Designing an antibody Fv against ycf53

The target is the uncharacterized protein ycf53 from Cyanidium caldarium: MNRIRFISLILNLDSCDSNIQEYSRLAYVHDLNKLMDENFVSLLLIILKLAKNSKRLQPTYHNVYLFNLLKSYALSEIDGYVLGHFSRGFVNTLMHYKNAQYETLESLLSANNFFEANKFTQQILLELAGEQSKQRNWMYFTDVHSINHQSVSDLNHLWELYSQGNFGFSIQKRIWISVNKNWKKFWKKIGWINSNSKWLKYPGEFMWAVNAPPGHLPLFNQLRGVYVLEFIFDYYL

The starting Fv, with each chain numbered sequentially: VH: QVQLVQSGAEVKKPGASVKVSCETSGYTFTSYGISWVRQAPGHGLEWMGWISAYNGDTNYAQKLQGRVTMTTDTSTSTAYMELRSLRSDDTAVYYCARDEWFGEDAFDIWGQGTLVTVSS VL: DIQMTQSPSSVSASVGDRVTITCRASQGIRNWLAWFQHKPGKAPKLLIYAASSLQSGVPSRFSGSGSGTDFTLTISSLQPEDFATYYCQQDNRYPLTFGQGTRLEIK

Here is the predicted structure of the unmutated complex.
Amino acid sequence: MNRIRFISLILNLDSCDSNIQEYSRLAYVHDLNKLMDENFVSLLLIILKLAKNSKRLQPTYHNVYLFNLLKSYALSEIDGYVLGHFSRGFVNTLMHYKNAQYETLESLLSANNFFEANKFTQQILLELAGEQSKQRNWMYFTDVHSINHQSVSDLNHLWELYSQGNFGFSIQKRIWISVNKNWKKFWKKIGWINSNSKWLKYPGEFMWAVNAPPGHLPLFNQLRGVYVLEFIFDYYL
Amino acid sequence: QVQLVQSGAEVKKPGASVKVSCETSGYTFTSYGISWVRQAPGHGLEWMGWISAYNGDTNYAQKLQGRVTMTTDTSTSTAYMELRSLRSDDTAVYYCARDEWFGEDAFDIWGQGTLVTVSS
Amino acid sequence: DIQMTQSPSSVSASVGDRVTITCRASQGIRNWLAWFQHKPGKAPKLLIYAASSLQSGVPSRFSGSGSGTDFTLTISSLQPEDFATYYCQQDNRYPLTFGQGTRLEIK
């Protein structure tokens, strides 16, 4: 892949990627790393500035990955630009999410801290489900009805974008449908149960990295029933 | 307010079976698991396995596989542990503990313990 | 299986002393370690979870530290009620395993 293709990905991804869940290609994303040097990083920063100023920039997993890669070079110009224009986070800034907790979630996801991002996702869901769920520290099956649809969609969008399309409730839903809504096949395919159909030990036996099985994260406790996750799949995605 | 109350002490002969009960109260029984832990005299704590009160799924310690059966009764909010083919080294205090499987604070609430003595 | 090794096996200390108990895992467990206090005739009591998080209702003189394979429980100012046996437990992988215990005697 050449540098012209990187520029095309920044500028044209929304026309080439009408559905972001269709573009989970880790090998393609890894090839982007092979072409980076400081001169190209500076060029990509200039292109990002121009795209943002046009007000047409929409987050995709490619430009989220690129933004994080630019940040990893720790150049003073990059740090200054990020602080000045993306202090709330790249996706939060572009999408104007209203919930301040999504800034924290994005920060955790951008740092590849999937363990803490998963814990924080559970906290967000409990707060959205109401005061009793928050105090109890788990959700009764009827509490899911109180969750705002857009909040679930926004939360899922962050997971998809920062996992190169590998994680999120939407990815889990797709896999669940692909196994004809069979829960045990679903759990095995996303890696929540092992080959002996035994539940993995939380947290140490779960995978907290982007190379986990598709749909592995975020976790959702199935030993309190499947209803909450099924409702999310059927009605909020 | 959360309580786990176990059945009383038992004396058994080698080769017999024992079934210890763990009656729960003060919380939604089907929303947590139950782990079983034992302590032989002069020894440390040993995890035996756990059971989901929601659907009956189990995970047993390998060295007890084939000899242990864990069950629940939702109508009485009670968990049971049965250990078969008892040996003298099964003499121990047996504990049940509430298990927040997706939590970081495992075994937050314990039963009072049940002494099982296996003597020839 | 992950082996948990505690040191020392027993300790005698006076009221007011600082006591330190160590626990070593046979393989990395990140911070998924709990500490329990066990008094004769009573159920074990959870003190510390996730290596350093203090359980609700546990006095602040108890603290935990460590990650990976090496962990420490510290009692900063020993009280008469702290006479007990202390166990570490890895919460990382099945089967869950405990250390052999450290008996604390107050003199």

All structures and binding outcomes described here are computed predictions, not measurements.

What does heavy E104W in CDR-H3 do when paired with light Y94D in CDR-L3?

Result: The mutant scores far below the starting design, which remains the current lead. Heavy E104 forms a salt bridge with target K119, while light Y94 lies against target K201 and hydrogen-bonds through its backbone to target E205. The mutant cannot be placed reliably, so its contacts are unknown. Losing either the charge pair or the aromatic packing could explain the drop.

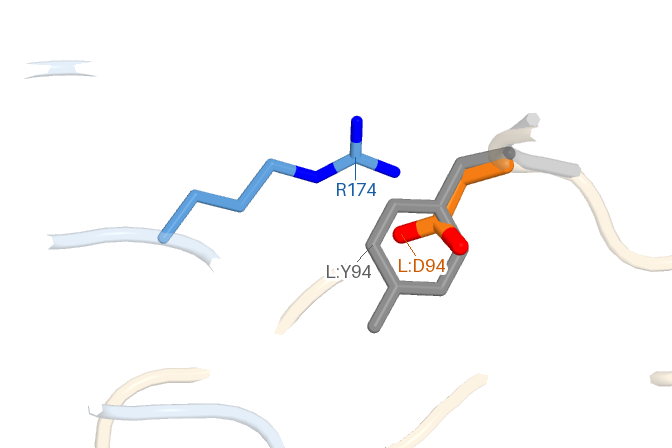
Light Y94D near target R174, with the old binder laid onto the new pose, the old side chain gray, the new one orange and the target blue. Here and below, any dashes link polar atoms that lie close in one sampled model; the text follows the consensus of the predictions, so the two can differ.

How does heavy N55F in CDR-H2 fare alongside light R30S/N31S in CDR-L1?

Result: It scores above the current lead and replaces it. Heavy N55 only grazes target L223, whereas phenylalanine packs against both L223 and W187, nonpolar side chains that suit an aromatic ring. Light R30 gives up a faint touch on target W208, and neither serine makes a lasting contact. The ring is the likeliest source of the gain, though it is not tested alone.

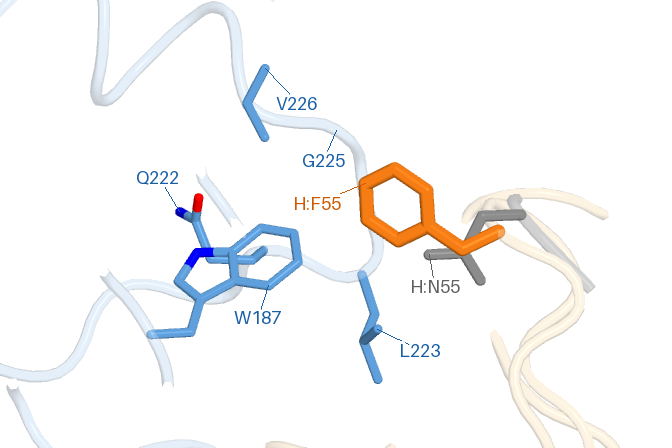
Heavy N55F with target W187, Q222, L223, G225 and V226.

What follows from adding a methyl group in CDR-H1 with heavy G33A?

Result: The mutant scores about level with the current lead and is not kept. Neither glycine nor alanine steadily touches the target here, so the methyl appears to be tolerated without contributing.

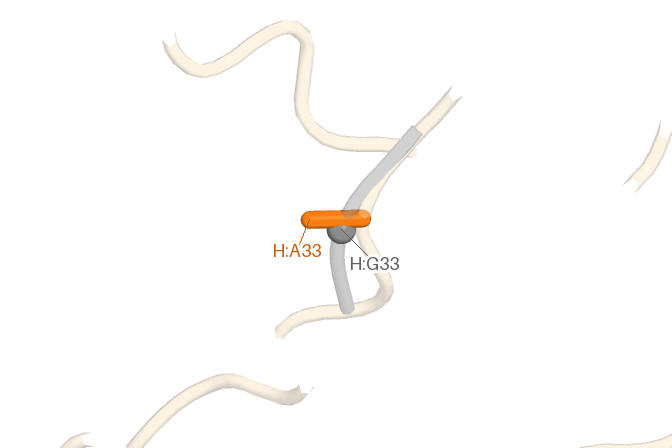
Heavy G33A, with no target residue close enough to draw.

What happens when CDR-L3 takes light N92T/L96D?

Result: There is little change, and the current lead stays. Light L96 packs against target K201, and aspartate replaces that packing with a salt bridge. Lysine offers both a hydrocarbon stem and a charged tip, so this may be an even trade. At light 92, backbone hydrogen bonding moves from target E205 to G204. Elsewhere, heavy F102 gains target F206 while heavy Y54 loses target L223.

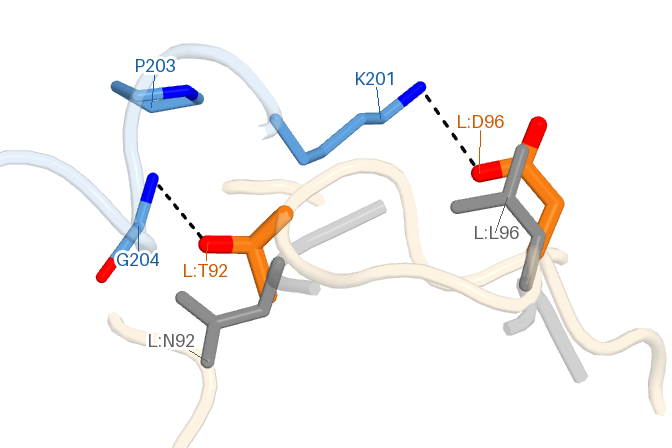
Light N92T/L96D with target K201, P203 and G204.

Where does heavy S35H/F55N, spanning CDR-H1 and CDR-H2, leave the design?

Result: It scores far below the current lead and is dropped. No dependable pose emerges. Restoring asparagine removes the ring that covers target W187 and L223, but the starting design has a defined pose with that same asparagine. Histidine may therefore share the blame: heavy S35 has no stable target contact, and a larger residue there could disturb the antibody's own packing.

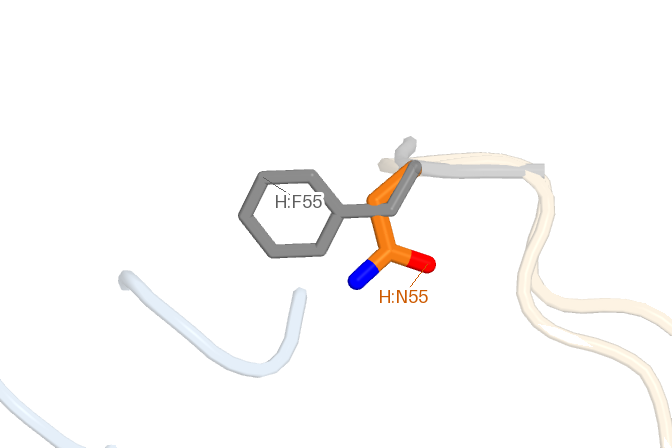
Heavy F55N, with the old binder laid onto the new pose and no target residue close enough to draw.

What is the effect of heavy G103S/A106D in CDR-H3?

Result: This mutant scores about the same as the current lead, which stands. Heavy D106 makes a salt bridge to target K201 that alanine cannot, and heavy S103 only brushes target K201 and Y202. Meanwhile, light D91 loses its own bridge to that lysine, and light Y94 loses its backbone bond to target E205. The gains and losses plausibly cancel.

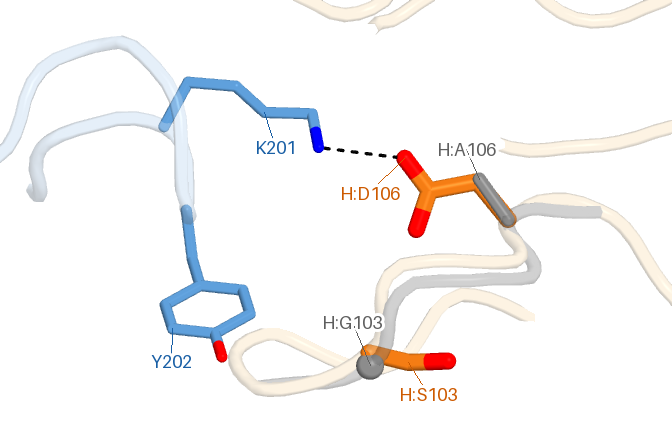
Heavy G103S/A106D with target K201 and Y202.

And what does heavy G103S do alone?

Result: It too scores level and is set aside. Serine, like glycine, just skims target Y202. Contacts shift elsewhere, including a salt bridge gained between light R93 and target E205 and one lost between light D91 and target K201, with no net benefit.

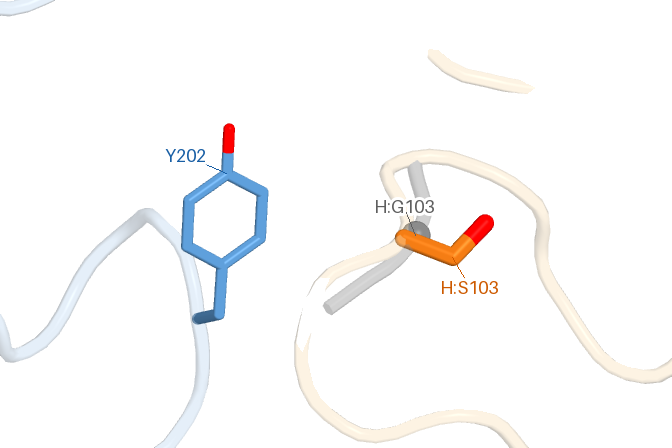
Heavy G103S beside target Y202.

How does heavy F102L in CDR-H3 combine with light D91Y/R93K in CDR-L3?

Result: The mutant scores slightly above the current lead, and all three substitutions carry forward. Leucine at heavy 102 keeps the packing against target Y202, L219 and N221, and exchanges Q122 for F206. A branched nonpolar side chain seems to suit these largely hydrophobic surroundings. Light Y91 gives up the salt bridge to target K201 for glancing contacts, and light K93 rests against target E205 as arginine does. No single substitution can claim the gain.

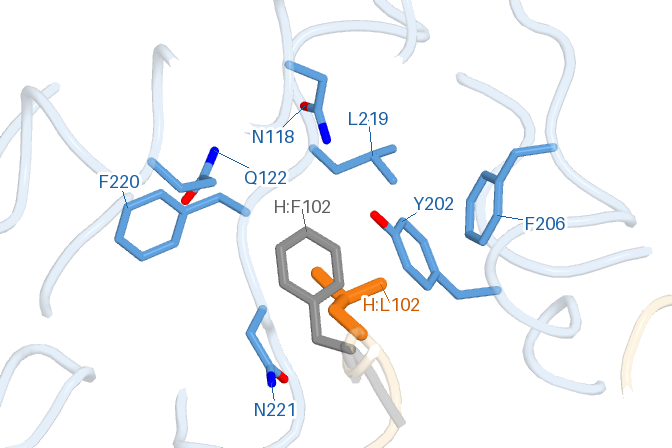
Heavy F102L among target Q122, Y202, F206, L219, F220 and N221.

What comes of heavy T58E/L102N with light K93W/Y94D, across CDR-H2, CDR-H3 and CDR-L3?

Result: The combination scores far below the current lead and is discarded. Without a trustworthy pose, only the old contacts offer clues. Heavy L102N puts a polar amide where leucine meets target Y202, F206 and L219, and light Y94D again removes the ring beside target K201. Heavy T58 bonds through its backbone to target K198, and light K93 lies against target E205, so those changes may matter too.

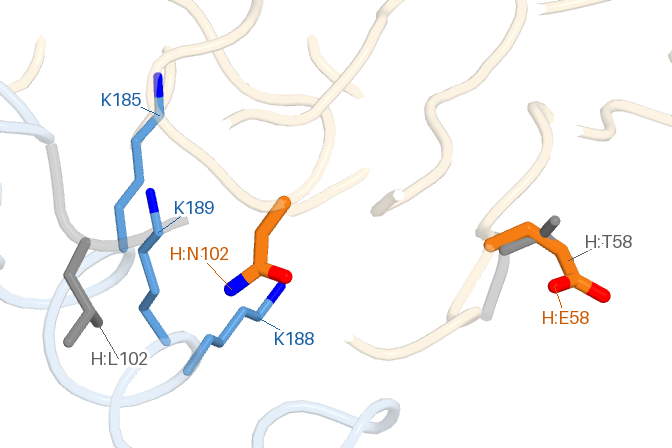
Heavy T58E/L102N with target K185, K188 and K189, the old binder laid onto the new pose.

What if heavy G103S/D105N/A106D/I109Y in CDR-H3 joins light A50S in CDR-L2?

Result: Scoring slightly above the current lead, this mutant takes its place. Heavy D106 again forms a salt bridge with target K201. With tyrosine now at light 91, there is no existing bridge to lose, which may explain why this set helps where heavy G103S/A106D does not. Heavy W101 also gains target W192, heavy L102 gains target F220, and light N92 bonds to the backbone of target E205. Heavy S103 remains marginal. Heavy N105, heavy Y109 and light S50 make no persistent contact, though indirect effects are possible.

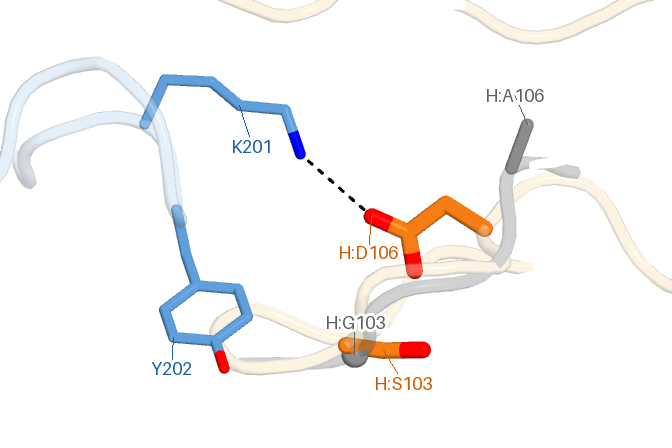
Heavy G103S/A106D beside target K201 and Y202.

How does CDR-L3 respond to light N92H/K93R?

Result: The mutant scores on a par with the current lead and is not adopted. Light H92 packs against target G204 in place of the backbone bond to E205, while either basic residue at light 93 lies along that glutamate. Heavy-chain packing on target W138, F220 and F115 slips and heavy E104 gains target Y202, with little overall effect.

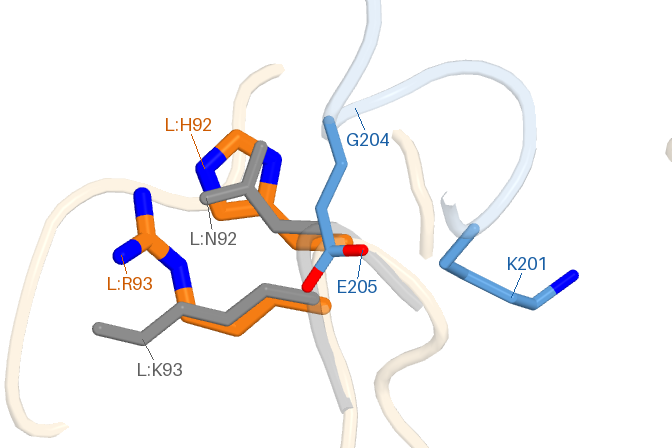
Light N92H/K93R with target K201, G204 and E205.

What about light S50K/K93R, in CDR-L2 and CDR-L3?

Result: It scores roughly even, leaving the current lead in place. Light R93 adds packing and a hydrogen bond to the backbone of target G204. However, light K50 brings a positive charge close to target K119, where serine has no steady contact. That repulsion and some lost heavy-chain packing may offset the new hydrogen bonding.

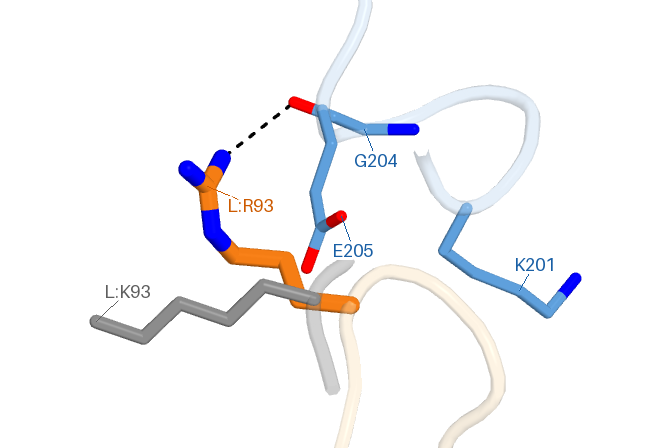
Light K93R with target K201, G204 and E205.

What does heavy E100W do in CDR-H3?

Result: The mutant scores below the current lead, so glutamate stays. Heavy E100 forms a salt bridge with target R224, while tryptophan finds no stable partner. Heavy T28 and S31 also lose target W138, and heavy S52 loses target L223. As a lone substitution, this points to the value of the charge pair, although the added bulk may also unsettle neighboring loops.

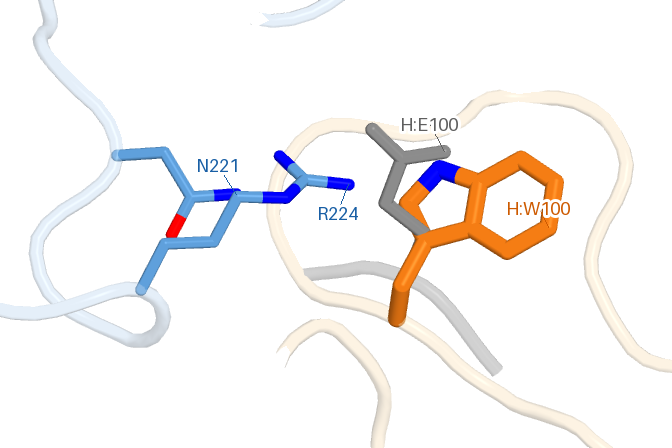
Heavy E100W with target N221 and R224.

How does heavy W101F in CDR-H3 fare with light N92R in CDR-L3?

Result: It scores about level with the current lead and is not carried forward. The smaller ring retains target W199, N221 and L223 but no longer reaches W192 or F206. Lacking tryptophan's ring NH, it also loses the hydrogen bond to the backbone of target L200, while its own backbone bonds to N221. Light R92 keeps the backbone bond to target E205 and adds contacts with G204, which may compensate.

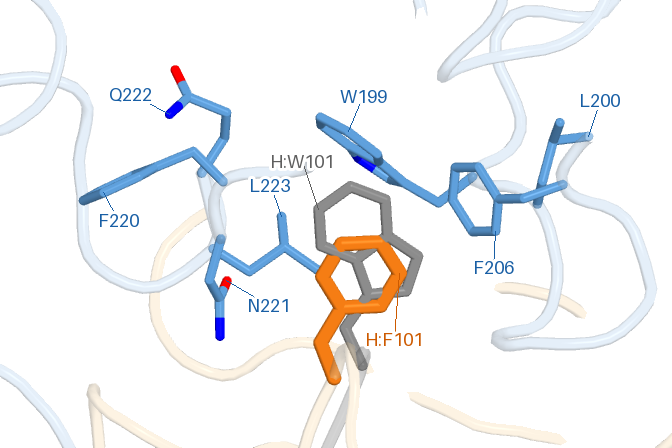
Heavy W101F among target W199, L200, F206, N221 and L223.

The best design overall carries heavy N55F/F102L/G103S/D105N/A106D/I109Y and light R30S/N31S/A50S/D91Y/R93K. It scores far above the start, and its interface is predicted with confidence.

Its sequence: VH: QVQLVQSGAEVKKPGASVKVSCETSGYTFTSYGISWVRQAPGHGLEWMGWISAYFGDTNYAQKLQGRVTMTTDTSTSTAYMELRSLRSDDTAVYYCARDEWLSENDFDYWGQGTLVTVSS VL: DIQMTQSPSSVSASVGDRVTITCRASQGISSWLAWFQHKPGKAPKLLIYSASSLQSGVPSRFSGSGSGTDFTLTISSLQPEDFATYYCQQYNKYPLTFGQGTRLEIK

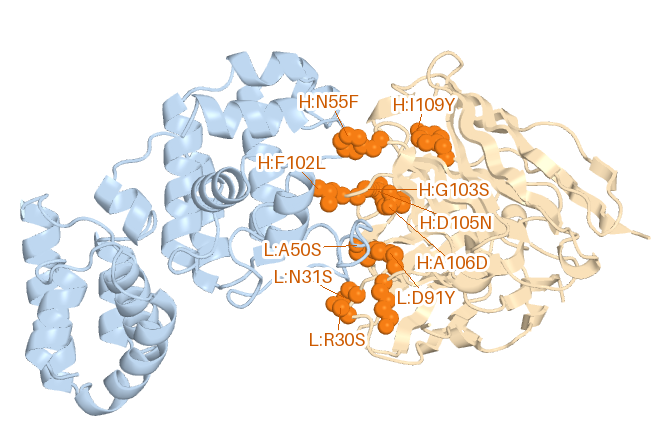
The final complex, with the target pale blue, the binder pale orange and side chains that differ from the start as orange spheres.

Against ycf53, the predictions favor nonpolar packing on the target loops around W199, Y202 and L223. Aromatic residues at heavy 50, 54, 55 and 101 surround target L223, with heavy F55 also reaching target W187. Heavy 102 suits a hydrophobic side chain, either leucine or phenylalanine. Light W32 covers target F115 and P203, while light Y91, Y94 and L96 flank target K201.

They also favor acidic partners for the target's basic residues: heavy E100 for R224, heavy E104 for K119 and heavy D106 for K201. Offering K201 a second acid brings no evident gain. Light 92 and 93 tolerate several polar or basic residues, and heavy 33 and 103 accept the small ones tried.

The clearest thing to avoid is trading heavy E100 for a bulky neutral ring. The predictions also disfavor combinations containing heavy E104W, heavy L102N, heavy S35H/F55N or light Y94D, although the individual cost of each remains unknown.